Student: The target is an acylphosphatase from unclassified Gammaproteobacteria: MGYEVTDATVALTGLIRGRVQGVLFWAETLARARKLGLKGWVKNTREGDVAVLLAGPEEDVRSMQNWLRSDPPLARVDSVELTECAPPACSGFEIRY

The starting nanobody, numbered sequentially, is: QVKLEESGGGLVQAGRSLRLSCAASEHLSSFLIMGWFRQAPGKERESVAVIAVENGHTSYADSVKGRFTISRDNAKKTLYLQMNSLKPEDTAVYYCAALKISNVDEWSWGQGTQVTVSS

Computed backbone of the complex, before any changes:
Amino acid sequence: MGYEVTDATVALTGLIRGRVQGVLFWAETLARARKLGLKGWVKNTREGDVAVLLAGPEEDVRSMQNWLRSDPPLARVDSVELTECAPPACSGFEIRY
Amino acid sequence: QVKLEESGGGLVQAGRSLRLSCAASEHLSSFLIMGWFRQAPGKERESVAVIAVENGHTSYADSVKGRFTISRDNAKKTLYLQMNSLKPEDTAVYYCAALKISNVDEWSWGQGTQVTVSS
Repeated sequence: MGYEVTDATVALTGLIRGRVQGVLFWAETLARARKLGLKGWVKNTREGDVAVLLAGPEEDVRSMQNWLRSDPPLARVDSVELTECAPPACSGFEIRY
Repeated sequence: QVKLEESGGGLVQAGRSLRLSCAASEHLSSFLIMGWFRQAPGKERESVAVIAVENGHTSYADSVKGRFTISRDNAKKTLYLQMNSLKPEDTAVYYCAALKISNVDEWSWGQGTQVTVSS
């Protein structure tokens, strides 16, 4: 069972909208999330968005959120809409279908 | 530094098939992600197909789904792109690229191989 009960951690989930379903965007998202040591996942949605769950220390999750909003190479991000969620069951950062 | 060397490009008639190969200088398990990209003259480089090495998950550009297949041979340290039902619009320089687990900030790129599809 997972909640934000672990000290100094947060979990956010939601959608990244825009021209974001290029294979490179989720690959860069995966790479950066792993560099930051975050838990969670990334996937393409059928609607053309990217869905994510980002969990870890608040400072690192905020850093990832800021990166998603401003500087992914070769993508155009129109919005990043993330809200608090239950911590993920996974032990690392993974790609989902 | 990792080296990626593409081969298998050439001139081919529309409707035919071609297989590209990308030989890596190290075991493929050292990579997080590998993939194929392409760039036609006067156009931006676009992703074609990628594979997450750890679990085999693949993703394809819509323009190639059902026609192209990415695959790998770990023993040969080689990534492949099988290109079926080729169209003139597939004409481009094709690049192999990989992202190492040990350095996720920097993609490694091959020099590219030309694919020209004639009608």

Tutor: All structures and binding changes here are computed predictions, not experimental observations.

Student: What does p.His57Tyr + p.Leu99Arg + p.Ile101Leu do to the nanobody? His57 in CDR2 rests on target Trp26, Ile95 and Tyr97, hydrogen-bonding to the last. In CDR3, Leu99 grazes target Ala31 and Ile101 has no lasting contact.

Tutor: This mutant is predicted to bind far better and becomes the template. Tyr57 keeps those neighbors, reaches target Arg96 and hydrogen-bonds to target Asn44. Arg99 forms a salt bridge with target Glu28, while Leu101 only brushes target Arg34. Binder Asn55 gains a bond to the target's Ile95 backbone, though binder Trp107 loses one to Glu28. The added hydroxyl and complementary charge probably help, but their shares are unknown.

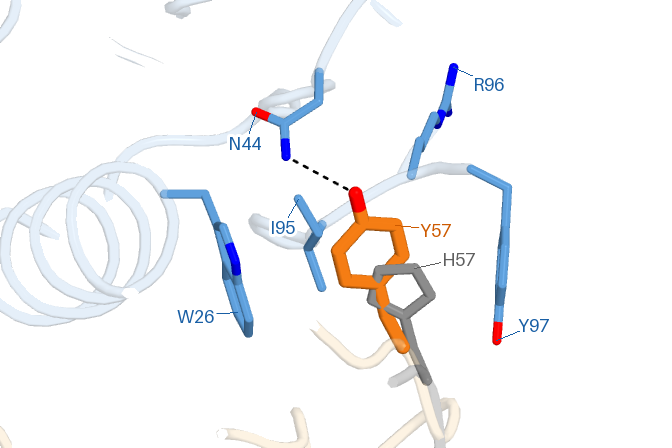
p.His57Tyr by target Trp26, Asn44 and Ile95 to Tyr97, with the old side chain gray, the new orange and target residues blue. Dashes in these pictures mark polar contacts in a single prediction; the description keeps to bonds found in a majority of the models.

Student: And p.Ala52Phe + p.Tyr57Ser? Both CDR2 residues lie against target Trp26.

Tutor: It is expected to reduce affinity sharply, and no reliable complex emerges. Phenylalanine may crowd Trp26, while serine gives up the ring's broad contact.

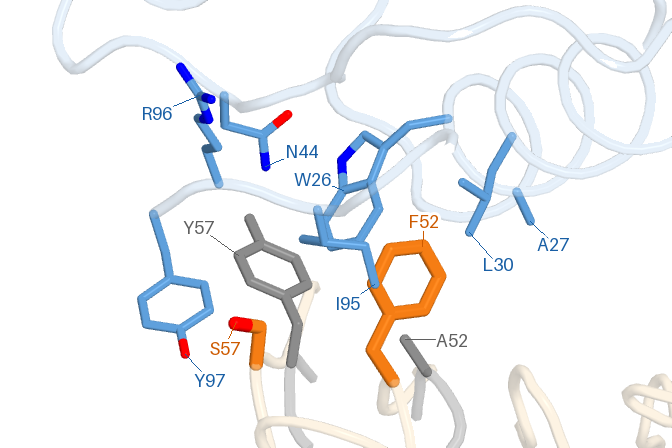
p.Ala52Phe + p.Tyr57Ser near target Trp26, Leu30 and Tyr97.

Student: What about p.Tyr57Phe + p.Asp105Ser? Tyr57 bonds to target Asn44, and Asp105 in CDR3 pairs with target Lys35.

Tutor: The mutant is predicted to bind much worse, with its placement uncertain. The ring survives, but losing the hydroxyl, the negative charge or both could explain this.

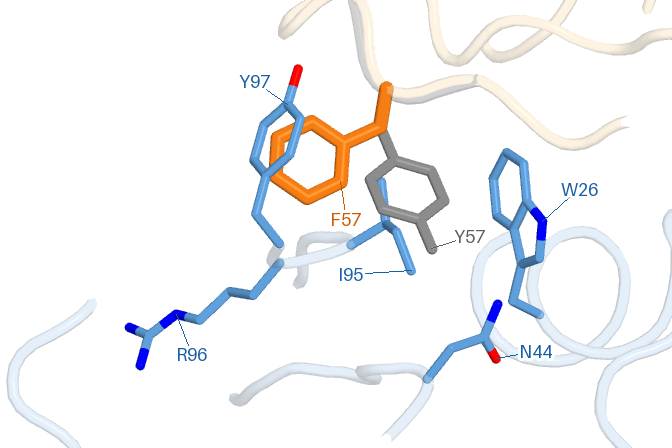
p.Tyr57Phe near target Trp26 and Asn44, overlaid on the template's pose.

Student: How does p.Ile33Phe + p.Ala52Leu + p.Tyr57Ile fare? Ile33 in CDR1 contacts target Ala27 and Leu30; the other two meet target Trp26.

Tutor: Far worse binding is predicted, without a dependable arrangement. Enlarging two side chains against the target helix may overfill the space, and isoleucine cannot replace tyrosine's hydroxyl.

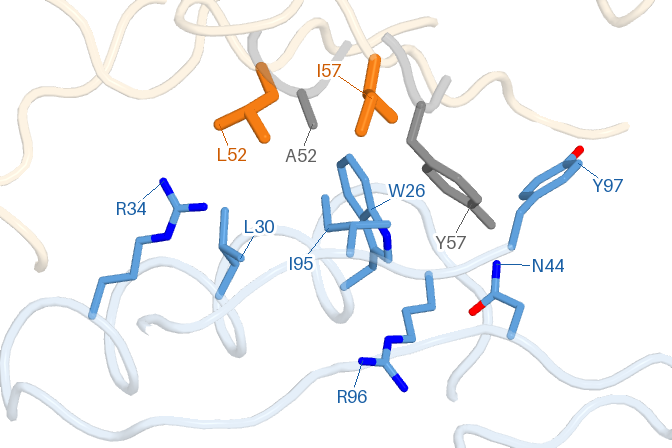
p.Ala52Leu + p.Tyr57Ile near target Trp26, Leu30 and Tyr97.

Student: Take p.Glu54Leu + p.Asp105Ser. Glu54 in CDR2 forms a salt bridge with target Arg34, and Asp105 with target Lys35.

Tutor: Expected affinity falls steeply, and the docking is unresolved. These adjacent positive charges both lose their acidic partners, a plausible cause.

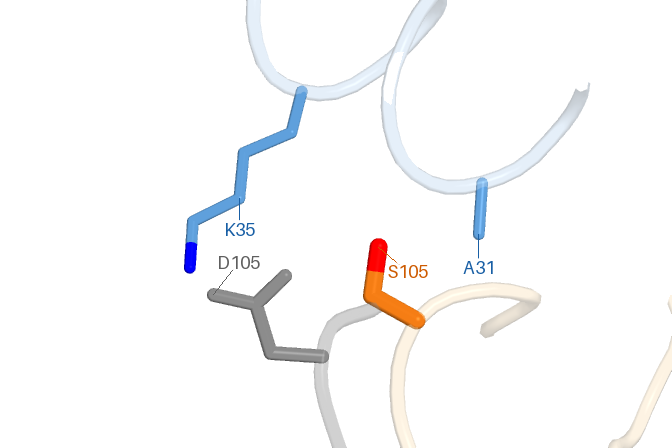
p.Asp105Ser beside target Ala31 and Lys35.

Student: And p.Leu32Phe + p.Asn55Ser + p.Tyr57Arg? Leu32 in CDR1 touches target Leu30, Ala31 and Arg34. Asn55 and Tyr57 bond to the target's Ile95 to Tyr97 stretch.

Tutor: This one is predicted to bind much worse and has no trustworthy fit. Serine may be too short to reach the target backbone, and arginine brings positive charge near target Arg96.

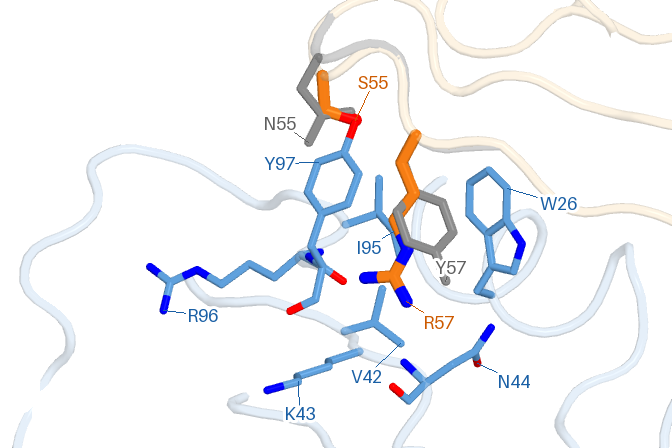
p.Asn55Ser + p.Tyr57Arg near target Asn44, Ile95 and Arg96, superposed on the template's pose.

Student: What of p.Tyr57Arg + p.Ser59Arg + p.Asp105Thr? Tyr57 and Ser59 contact target Trp26, Ser59 also meets target Val23, and Asp105 pairs with target Lys35.

Tutor: A large drop in affinity is expected, with no clear binding mode. Arginine may not fit serine's small space, and threonine cannot balance lysine's charge.

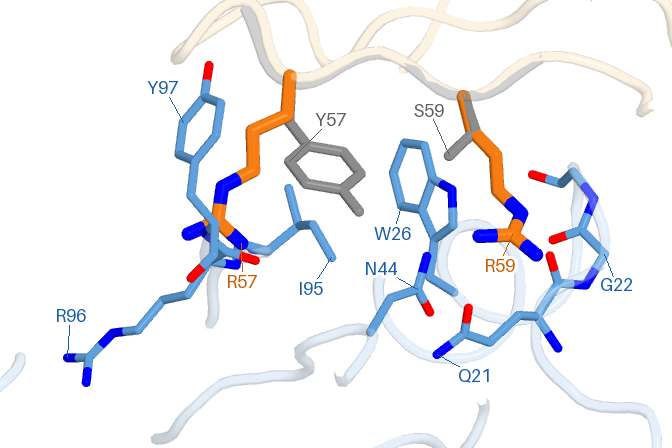
p.Tyr57Arg + p.Ser59Arg near target Val23, Trp26 and Tyr97, placed on the template's pose.

Student: How about p.Tyr57Ser + p.Arg99Tyr? Tyr57 spans target Trp26 and Tyr97, and Arg99 pairs with target Glu28.

Tutor: It is predicted to bind far worse, its position undetermined. The ring and the charge pair disappear together, so either could matter.

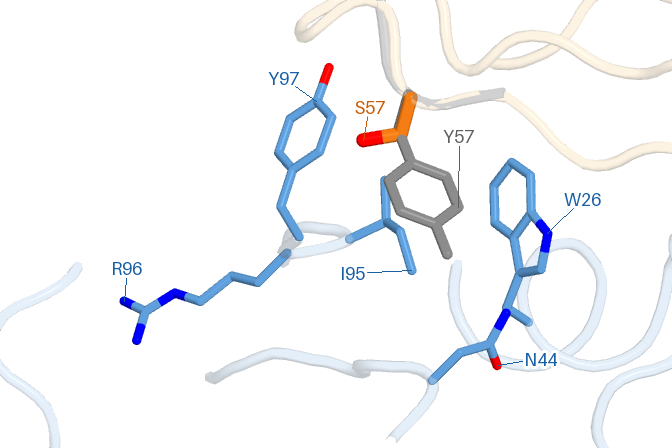
p.Tyr57Ser near target Trp26, Asn44 and Tyr97, shown in the template's pose.

Student: Consider p.Ile33Gln + p.Arg99His + p.Trp107His. These contact target Ala27 and Leu30, Glu28 and Ala31, and Leu24, respectively.

Tutor: They are expected to reduce affinity greatly, leaving no convincing complex. Polar replacements probably suit the greasy patches poorly, and short, mostly neutral histidine is a weak partner for Glu28.

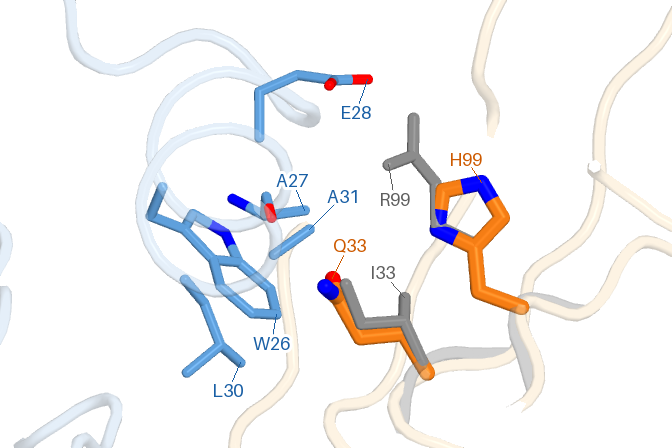
p.Ile33Gln + p.Arg99His near target Ala27, Glu28 and Leu30, overlaid on the template's pose.

Student: And p.Leu32Ile + p.Asn55Met? Leu32 lies on target Leu30, Ala31 and Arg34; Asn55 bonds to the target's Ile95 backbone.

Tutor: Predicted binding is much worse, and the orientation is unsettled. Methionine lacks the bonding amide, and isoleucine's earlier branch may fit the helix less well.

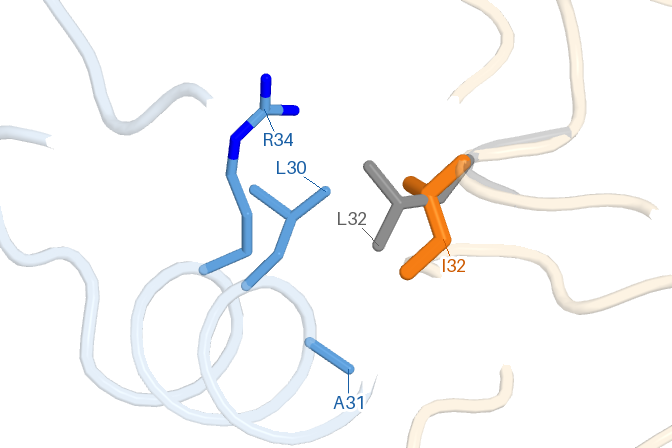
p.Leu32Ile by target Leu30, Ala31 and Arg34, superposed on the template's pose.

Student: What does p.Val50Trp + p.Asn55Leu do? Val50 in CDR2 sits against target Val23 and Trp26, and Asn55 bonds to the target's Ile95 and Tyr97.

Tutor: The mutant is predicted to bind far worse, with no credible placement. Tryptophan may be too bulky here, and leucine again removes the amide.

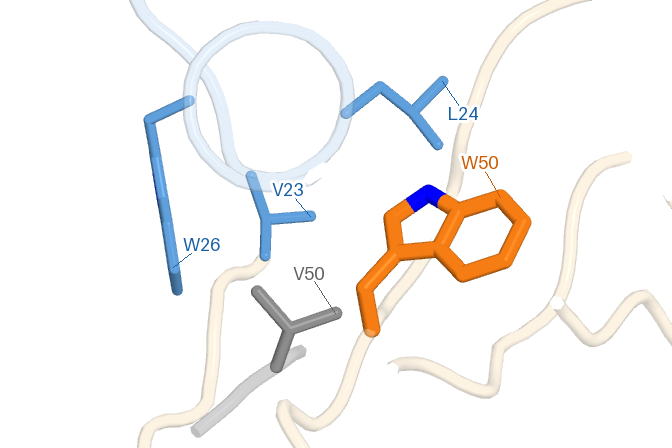
p.Val50Trp near target Val23, Leu24 and Trp26.

Student: What about p.Ile33Val + p.Glu54Asp? Ile33 touches target Ala27 and Leu30, and Glu54 pairs with target Arg34.

Tutor: This is expected to enhance affinity, and it becomes the template. Val33 now contacts target Trp26 instead, while Asp54 keeps the salt bridge. Shortening both without changing their chemistry may seat the helix more snugly.

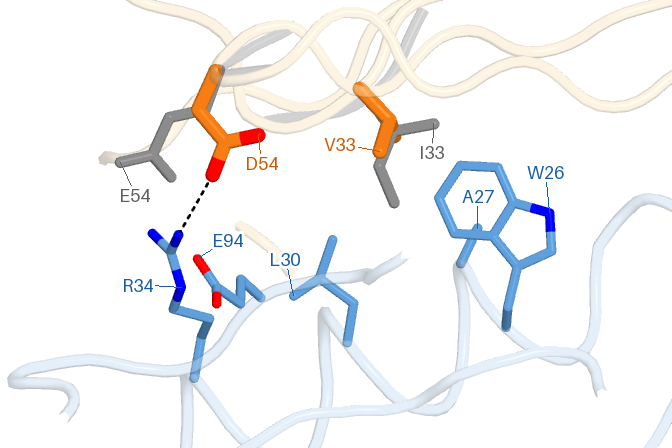
p.Ile33Val + p.Glu54Asp near target Trp26, Leu30 and Arg34.

Student: And p.Thr58Ala + p.Val104Leu? Thr58 in CDR2 has no regular target contact; Val104 in CDR3 meets target Ala31 and Lys35.

Tutor: The mutant is predicted to bind better and takes over as the template. Leu104 lies along target Arg34 and Lys35, perhaps covering their nonpolar stems. Binder Ser59 trades packing on target Val23 for a bond to its backbone. Ala58 stays out of contact, so any contribution is unexplained.

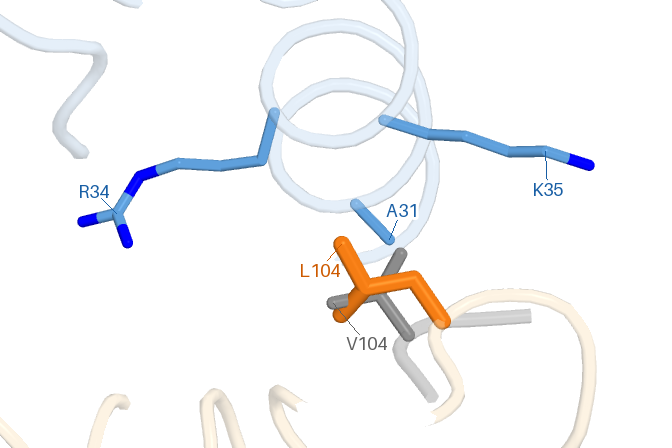
p.Val104Leu beside target Ala31, Arg34 and Lys35.

Student: How does p.Leu32Val + p.Arg99Met + p.Asp105Asn fare? Leu32 reaches target Leu30, Ala31 and Arg34, while Arg99 and Asp105 pair with target Glu28 and Lys35.

Tutor: It is expected to reduce affinity substantially. Val32 no longer reaches Arg34, Met99 and Asn105 only skim the target, and binder Asn55 and Ser59 lose backbone bonds. The loss of both salt bridges is a likely cause.

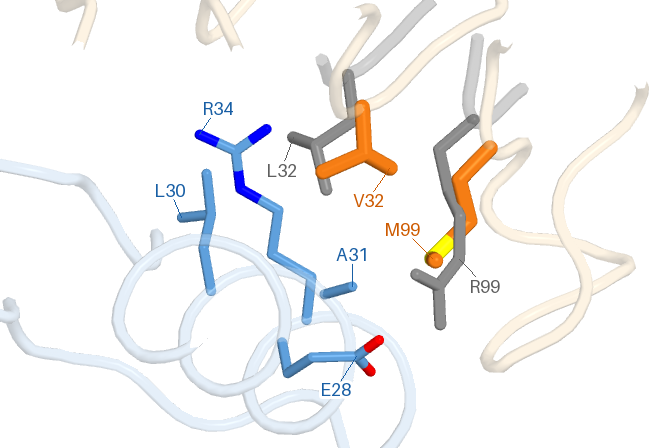
p.Leu32Val + p.Arg99Met near target Glu28, Ala31 and Arg34.

Student: Take p.Asn55Ile + p.Gly56Val + p.Arg99Trp. Asn55 bonds to the target's Ile95 backbone, Gly56 brushes target Tyr97, and Arg99 pairs with target Glu28.

Tutor: Much worse binding is predicted, and the complex is ill defined. Nonpolar replacements remove the amide and the charge, and valine may strain the CDR2 turn.

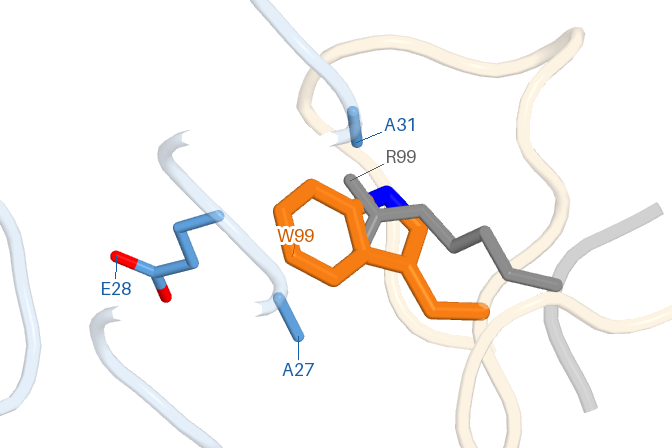
p.Arg99Trp near target Ala27, Glu28 and Ala31.

Student: And p.Gly56Tyr + p.Arg99Ile, again at the residues facing target Tyr97 and Glu28?

Tutor: It is predicted to bind worse. Tyr56 still only grazes Tyr97, and Ile99 just brushes target Ala31. The added ring apparently fails to repay the lost salt bridge.

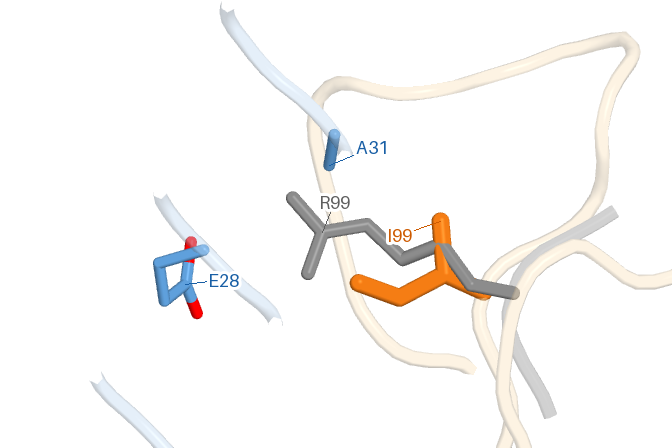
p.Arg99Ile beside target Glu28 and Ala31.

Student: What of p.Leu32Asn + p.Leu101Phe? Leu32 rests on target Leu30, Ala31 and Arg34, and Leu101 skims that arginine.

Tutor: This is expected to reduce affinity. Asn32 hydrogen-bonds to Arg34 but loses the packing, Phe101 remains marginal, and binder Asn55 loses its bond to target Tyr97. An exposed hydrogen bond probably cannot replace leucine's nonpolar cover.

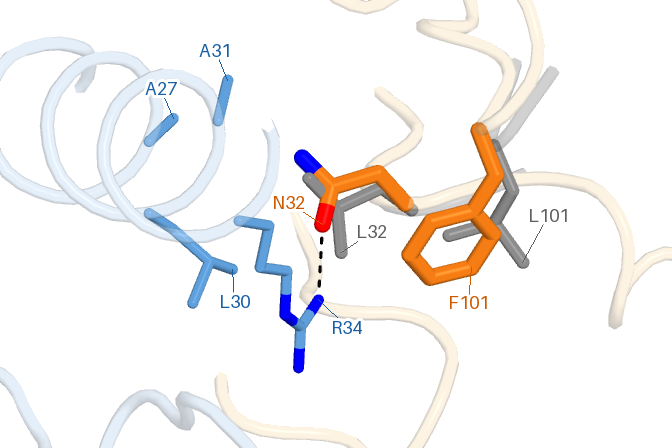
p.Leu32Asn + p.Leu101Phe near target Leu30, Ala31 and Arg34.

Student: And p.Tyr57Gln + p.Arg99Ser? Tyr57 contacts target Trp26, Asn44, Ile95 and Tyr97; Arg99 pairs with target Glu28.

Tutor: The mutant is predicted to bind far worse, with no reliable geometry. Glutamine can hydrogen-bond but offers no ring, and serine offers no charge.

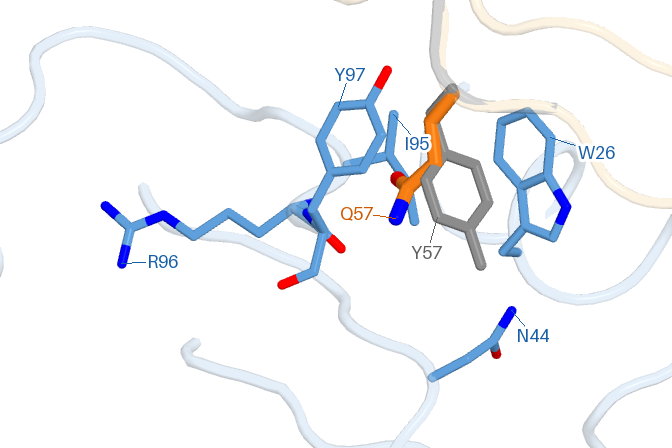
p.Tyr57Gln near target Trp26, Asn44 and Tyr97, placed on the template's pose.

Student: Which design is best overall?

Tutor: The template carrying p.Ile33Val + p.Glu54Asp + p.His57Tyr + p.Thr58Ala + p.Leu99Arg + p.Ile101Leu + p.Val104Leu is predicted to bind far better than the start, with a confidently modelled interface. Its sequence is: QVKLEESGGGLVQAGRSLRLSCAASEHLSSFLVMGWFRQAPGKERESVAVIAVDNGYASYADSVKGRFTISRDNAKKTLYLQMNSLKPEDTAVYYCAARKLSNLDEWSWGQGTQVTVSS

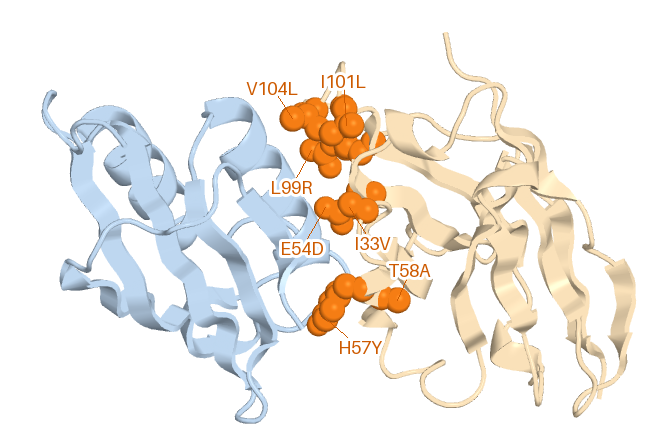
The final complex, with the target pale blue, the binder pale orange and the changed side chains as orange spheres.

Student: What does this target want from a binder?

Tutor: The predictions favor binder Tyr57 against target Trp26, Ile95 and Tyr97, bonding to target Asn44, with binder Asn55 holding the neighboring backbone. They favor complementary charges along the helix: binder Arg99, Asp54 and Asp105 opposite target Glu28, Arg34 and Lys35.

Around target Trp26, they favor compact binder residues: Val33, Val50, Ala52 and Ser59. Binder Leu32 and Leu104 cover the helix near target Arg34, while framework Phe37 and Ser47, together with Trp107, meet target Leu24.

They disfavor replacing the binder's Tyr57 or Asn55, neutralizing its salt bridges, adding bulk around target Trp26 and making its nonpolar contacts polar. Because every mutant combines mutations, each individual preference remains an inference.